# Designing a minibinder for an eL8/eL30-like protein

The target is a ribosomal protein eL8/eL30/eS12/Gadd45 domain-containing protein from Gemmatimonadota, and the sequence shown may be one domain of it. The site is a helical surface, approached here by a 63-residue minibinder.

Target sequence: MSRLLPTRPRTGTNRRRRKVSHDRLLGLLGLGERGGRVVIGVDGTRAVLQRDDCAVVVMAEDASPRSVAKVRALAAGKGVTVINGPSADRLGARLGRPPVMVVAVRDRALAAGLLAAHDHRDGT

Starting binder: QKSLEEIFEEALLAVAKKFGLSIDERAIRKVNKGPDEGIEFVKENYSKEQYKAFLKFLNELLQ

The site includes target V42, D43 and R46, along with much of the stretch from P65 to G77. All structures and outcomes here are computed rather than measured, with each substitution's effect inferred from a prediction of the interface.

Every substitution is made in the binder. Each trial is compared with the parent, the best design so far, and only a variant that outranks the parent is carried forward.

## Trial 1

Problem: The binder's last residue, Q63, grazes target R46 and Q50. What does Q to W at position 63 do?

Solution: Computed binding goes down sharply, and the variant cannot be placed reliably on the target. The faint original contacts do not explain why.

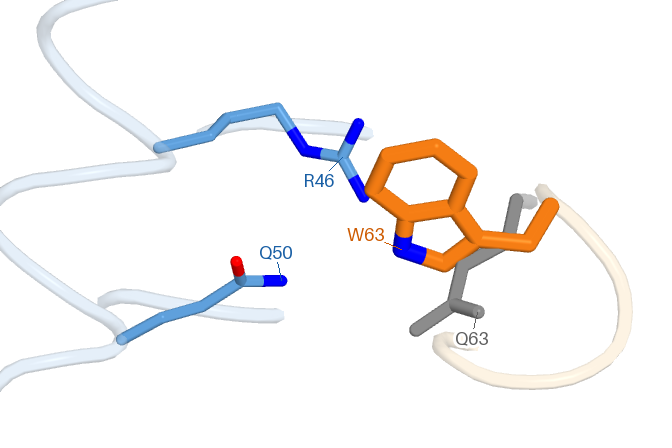
Q to W at position 63, overlaid on the parent's pose near target R46 and Q50, with the old side chain gray, the new one orange and target residues blue. These views use one predicted model apiece and draw its polar contacts as dashes; only those that persist from model to model count as bonds in the text.

## Trial 2

Problem: At the binder's other end, Q1 brushes target R66. How does Q to W at position 1 fare?

Solution: It ranks lower, and its placement is uncertain. A large hydrophobic ring may find little to cover at this tip of the chain.

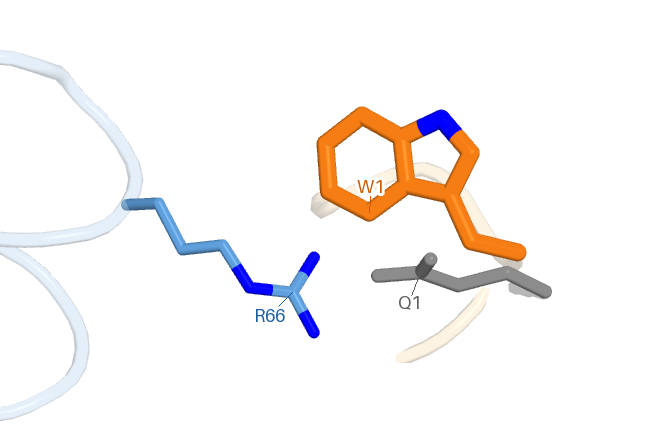
Q to W at position 1, overlaid on the parent's pose near target R66.

## Trial 3

Problem: Y51, in the binder's fourth helix, just reaches target A76, while Q63 grazes target R46 and Q50. What follows from Y to F at position 51 together with Q to W at position 63?

Solution: The pair is predicted to boost binding greatly, and this variant becomes the parent. F51 still only skims A76, but W63 lies against target V42, R46 and K70. Its broad ring can cover both valine and the hydrocarbon stems of arginine and lysine.

Since W63 alone ranked far lower, its value apparently depends on context. Removing the hydroxyl at position 51 might settle the binder's helix, but F51 is never tested alone, so the credit belongs to the pair.

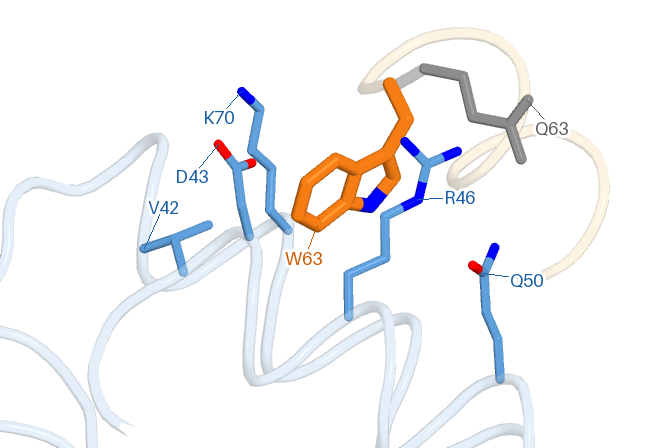
Q to W at position 63, with target V42, D43, R46, Q50 and K70.

## Trial 4

Problem: D36, in the binder's third helix, rests against target R72. What is the effect of D to Q at position 36?

Solution: Predicted binding falls steeply, with no dependable arrangement of the two chains. Glutamine is longer and neutral, so it probably complements the positive arginine less well.

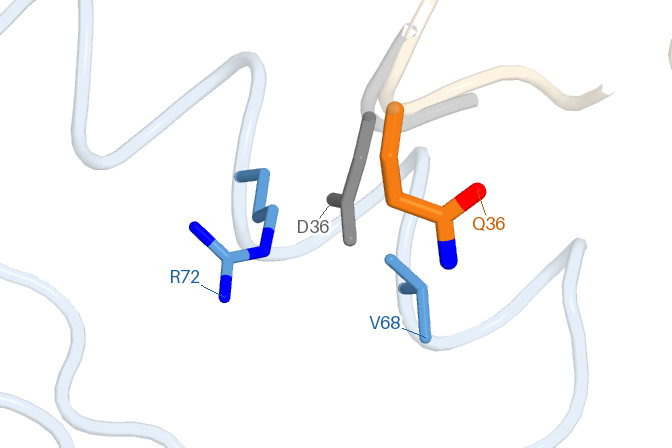
D to Q at position 36, overlaid on the parent's pose near target V68 and R72.

## Trial 5

Problem: Binder L62 sits against target A69 and K70. What happens with L to F at position 62?

Solution: The variant ranks far lower, and its docking is uncertain. Both residues are hydrophobic, but a rigid ring may not fit where leucine nestles close to the target helix.

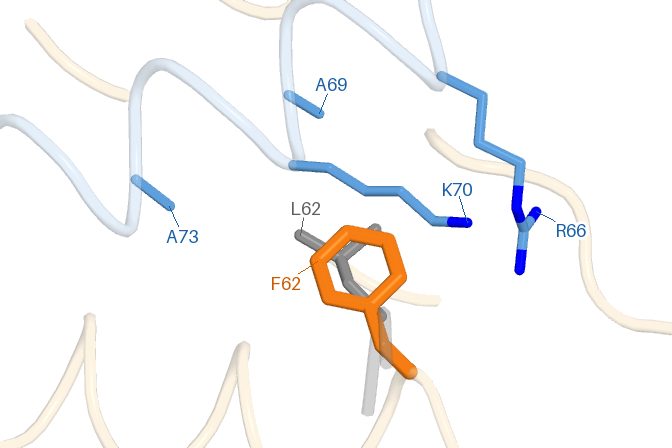
L to F at position 62, overlaid on the parent's pose near target R66, A69, K70 and A73.

## Trial 6

Problem: In the binder's fourth helix, F51 skims target A76 and N59 contacts target A73 and L74. How does F to E at position 51 fare alongside N to D at position 59?

Solution: Together they are predicted to weaken binding greatly, leaving no trustworthy model of the complex. Both put negative charge near nonpolar target residues, though this trial cannot separate their effects.

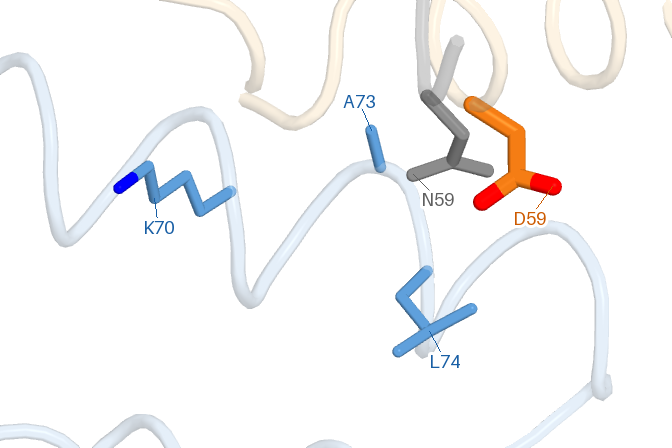
N to D at position 59, overlaid on the parent's pose near target K70, A73 and L74.

## Trial 7

Problem: L4, in the binder's first helix, covers target P65, R66 and A69. What does L to E at position 4 do?

Solution: Computed binding drops heavily, and the binder's position becomes unclear. Glutamate might seem a good partner for R66, but this spot probably needs nonpolar cover for the proline, the alanine and the arginine's stem.

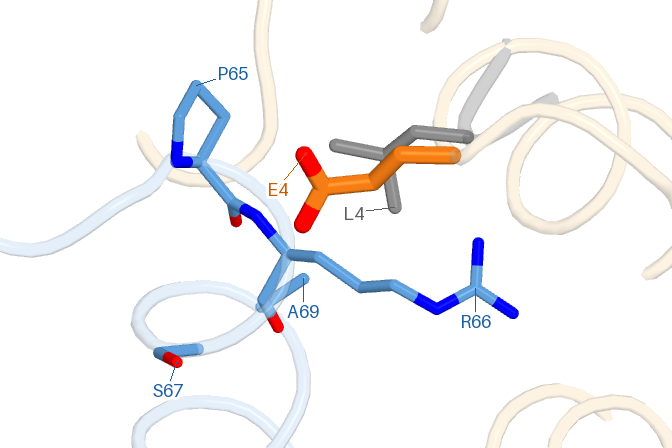
L to E at position 4, overlaid on the parent's pose near target P65, R66, S67 and A69.

## Trial 8

Problem: Binder N59 contacts target A73 and L74. What is the result of N to D at position 59 on its own?

Solution: It ranks far lower and yields no reliable complex, so this substitution could by itself account for trial 6. Aspartate keeps the shape but adds charge and cannot donate a hydrogen bond. In the starting design, N59 hydrogen-bonds to the backbone of A73 and L74, which suggests surroundings better suited to an amide.

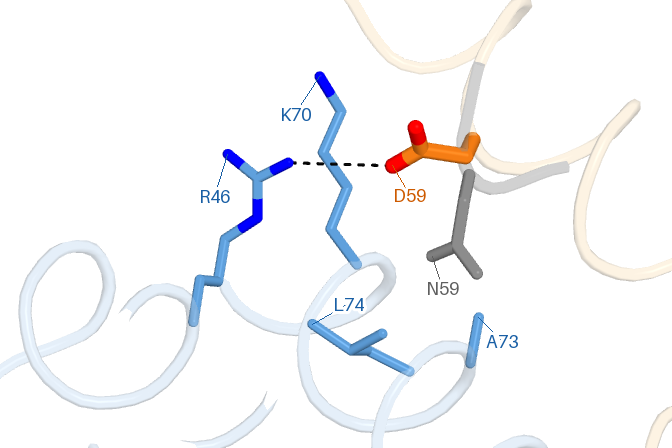
N to D at position 59, with target R46, K70, A73 and L74.

## Trial 9

Problem: L58, in the binder's fourth helix, meets target A73. How does L to T at position 58 compare?

Solution: It is predicted to diminish binding greatly, with the placement left in doubt. Threonine is shorter, more polar and less favorable in helices, so it may fail to reach the small alanine or may loosen the binder's fold.

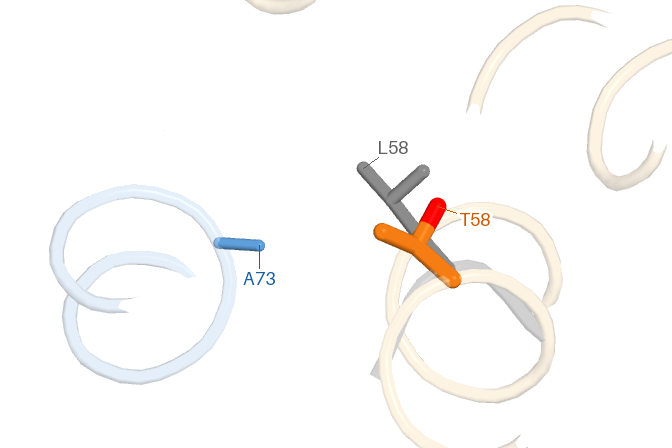
L to T at position 58, overlaid on the parent's pose near target A73.

## Trial 10

Problem: P35, in the binder's third helix, fits against target P65, V68 and A69. What comes of P to L at position 35?

Solution: Computed binding goes far down, and no convincing pose emerges. Hydrophobicity is apparently not enough, and proline's compact ring or its restraint on the backbone may be what matters.

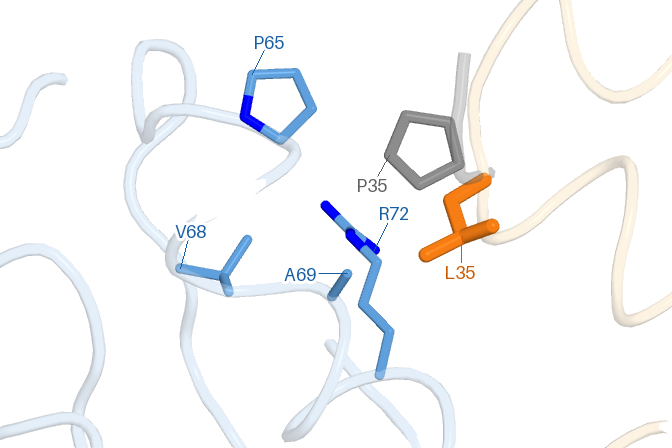
P to L at position 35, with target P65, V68, A69 and R72.

## Trial 11

Problem: Binder I7 brushes target R66, and L62 lies on target A69 and K70. What happens with I to L at position 7 plus L to I at position 62?

Solution: This variant ranks much lower and cannot be docked with confidence. Each substitution merely moves a side-chain branch. Position 62 is the likelier cause, given its closer contacts and trial 5, but neither substitution is isolated.

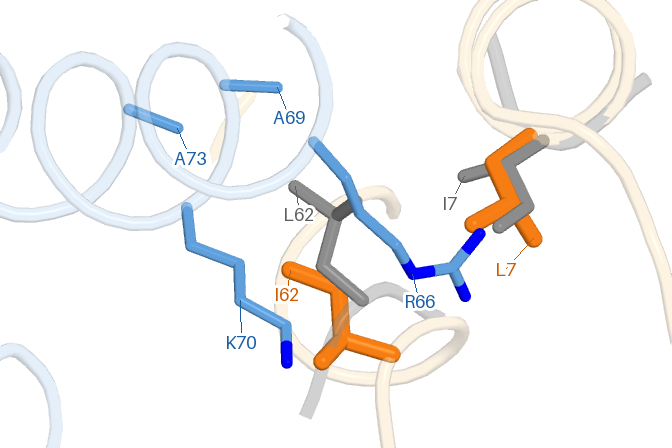
L to I at position 62 and I to L at position 7, overlaid on the parent's pose near target R66, A69, K70 and A73.

## Trial 12

Problem: Binder L55 covers target A73 and A76, and W63 lies against target V42, R46 and K70. What follows from L to I at position 55 with W to Q at position 63?

Solution: The pair is predicted to weaken binding. I55 retains both alanine contacts, whereas Q63 has no lasting contact with the target. Binder N59 gains a hydrogen bond to the backbone of target A73 but loses touch with L74. The missing ring is the likeliest cause, although isoleucine may contribute.

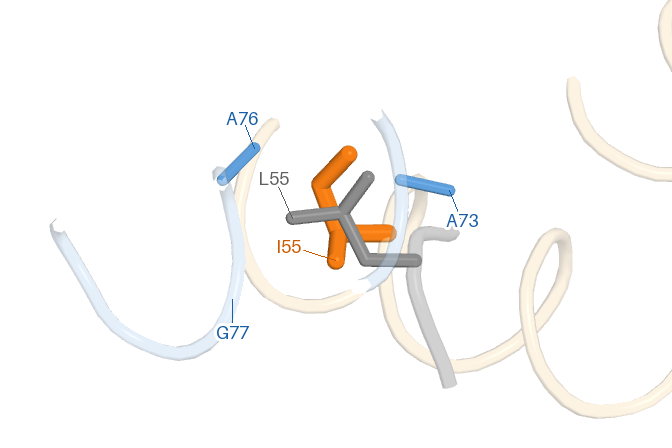
L to I at position 55, with target A73, A76 and G77.

## Trial 13

Problem: K2, just before the binder's first helix, makes a backbone hydrogen bond to target R66. What does K to W at position 2 do?

Solution: Predicted binding declines sharply, and the arrangement is uncertain. A backbone bond need not depend on the side chain, so the contacts offer no clear explanation.

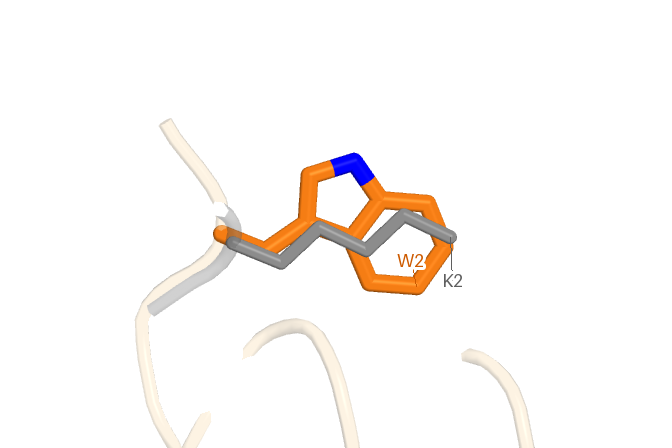
K to W at position 2, overlaid on the parent's pose, with no target residue close enough to draw.

## Trial 14

Problem: Binder K2 has its backbone bond to target R66, and D36 rests against target R72. How does K to R at position 2 fare with D to N at position 36?

Solution: The combination ranks far lower, without a dependable pose. Arginine preserves lysine's charge, while asparagine removes aspartate's. Lost attraction to R72 would agree with trial 4, but position 2 cannot be excluded.

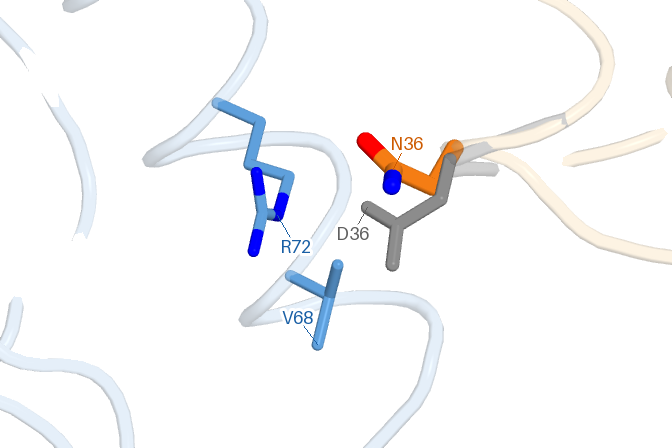
D to N at position 36, overlaid on the parent's pose near target V68 and R72.

## Trial 15

Problem: Binder D36 lies beside target R72. What is the effect of D to E at position 36?

Solution: Computed binding goes down steeply, and the binder has no reliable placement. The charge is unchanged, so length seems to matter too: an extra methylene may misalign the carboxylate or crowd the interface.

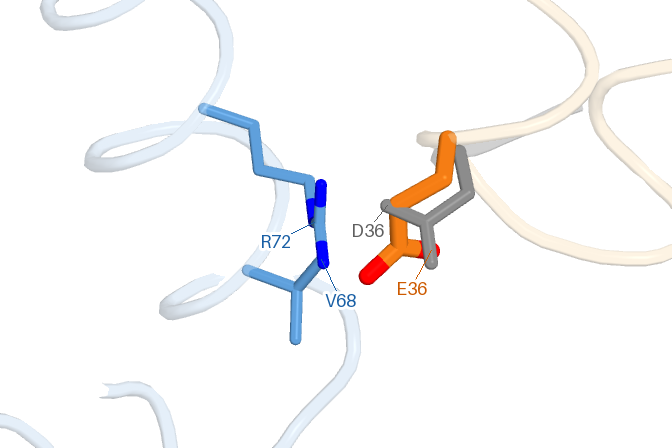
D to E at position 36, overlaid on the parent's pose near target V68 and R72.

## Trial 16

Problem: R26, in the binder's second helix, has no consistent contact with the target. What happens with R to D at position 26?

Solution: It is predicted to strengthen binding, and this variant becomes the parent. D26 also stays clear of the target, so direct contacts do not explain the gain. A more negative binder may suit this arginine-rich target, or aspartate may stabilize the start of its own helix.

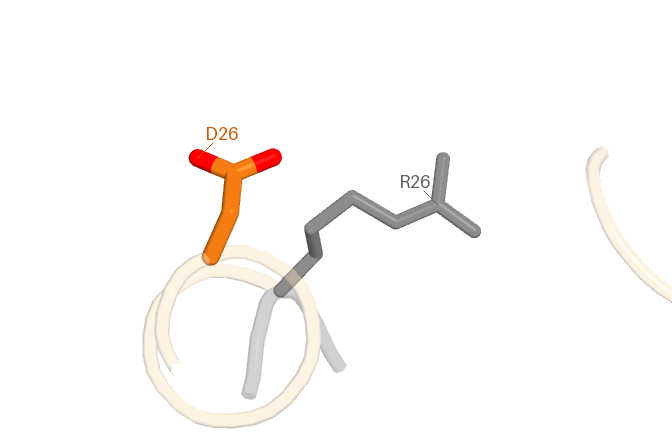
R to D at position 26, with no target residue close enough to draw.

## Trial 17

Problem: In the new parent, binder D36 both touches target R72 and forms a salt bridge with it. How does D to Q at position 36 fare in this background?

Solution: It again ranks far lower, with an unresolved pose. Neutral glutamine cannot form the salt bridge, and the position appears just as demanding with D26 present.

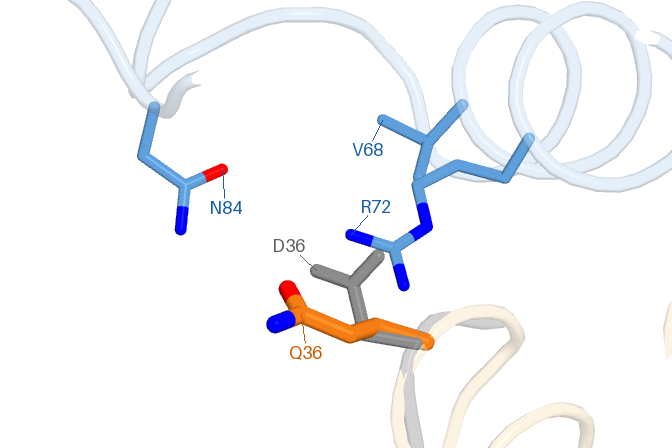
D to Q at position 36, overlaid on the parent's pose near target V68, R72 and N84.

## Trial 18

Problem: Binder P35 fits against target P65, V68 and A69, and L55 covers target A73 and A76. What comes of P to E at position 35 with L to K at position 55?

Solution: The pair is predicted to diminish binding severely, and no credible complex results. Each substitution puts a charge against a nonpolar patch, where shedding water is costly. Either or both could be responsible.

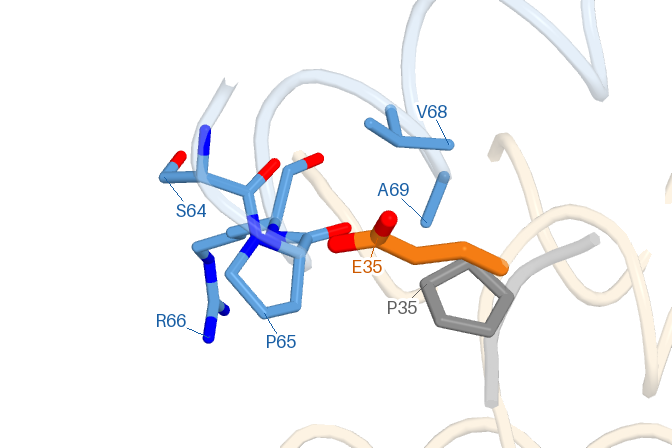
P to E at position 35, overlaid on the parent's pose near target S64, P65, R66, V68 and A69.

## Trial 19

Problem: Binder L4 covers target P65, R66 and A69, while I7 brushes R66. What follows from L to F at position 4 with I to T at position 7?

Solution: Computed binding goes down. F4 keeps only the P65 contact, and T7 still grazes R66. Elsewhere, binder L62 gains a backbone hydrogen bond to R66, while W63 loses a contact it has in the parent with target L74. The ring at position 4 may fit less snugly and shift the binder, though threonine could share the blame.

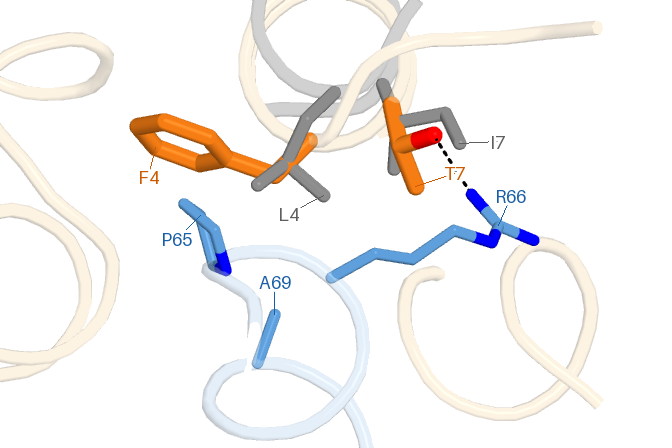
L to F at position 4 and I to T at position 7, with target P65, R66 and A69.

## The overall best design

The best design comes from trial 16. It carries R to D at position 26, Y to F at position 51 and Q to W at position 63. It ranks far higher than the start, and its interface is predicted with confidence.

Final binder: QKSLEEIFEEALLAVAKKFGLSIDEDAIRKVNKGPDEGIEFVKENYSKEQFKAFLKFLNELLW

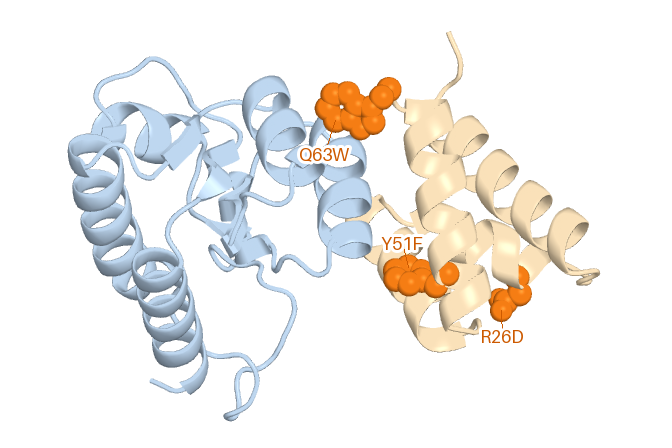
The whole final complex, with the target pale blue, the binder pale orange and the side chains that differ from the start as orange spheres.

## What this target wants

The predictions favor closely fitted nonpolar side chains along the target helix that bears A69, A73 and A76. Binder L4 and P35 cover the end around target P65, L62 meets A69 and K70, and L55 and L58 cover A73. Binder F8 and I39 add contacts but are untested.

Among polar residues, the predictions favor a short acid, D36, against target R72, and a neutral amide, N59, beside target L74. Binder K2 contributes a backbone hydrogen bond to target R66. In the company of F51, they favor the large ring of W63 across target V42, R46, K70 and L74. D26 helps the ranking from outside the interface.

The predictions argue against charge at the nonpolar contacts or at position 59, a longer or neutral residue at 36, replacing P35, shrinking L58, and aromatic rings at 1, 2 or 62. Even chemically similar substitutions can rank far lower, so shape appears to matter as much as chemical class.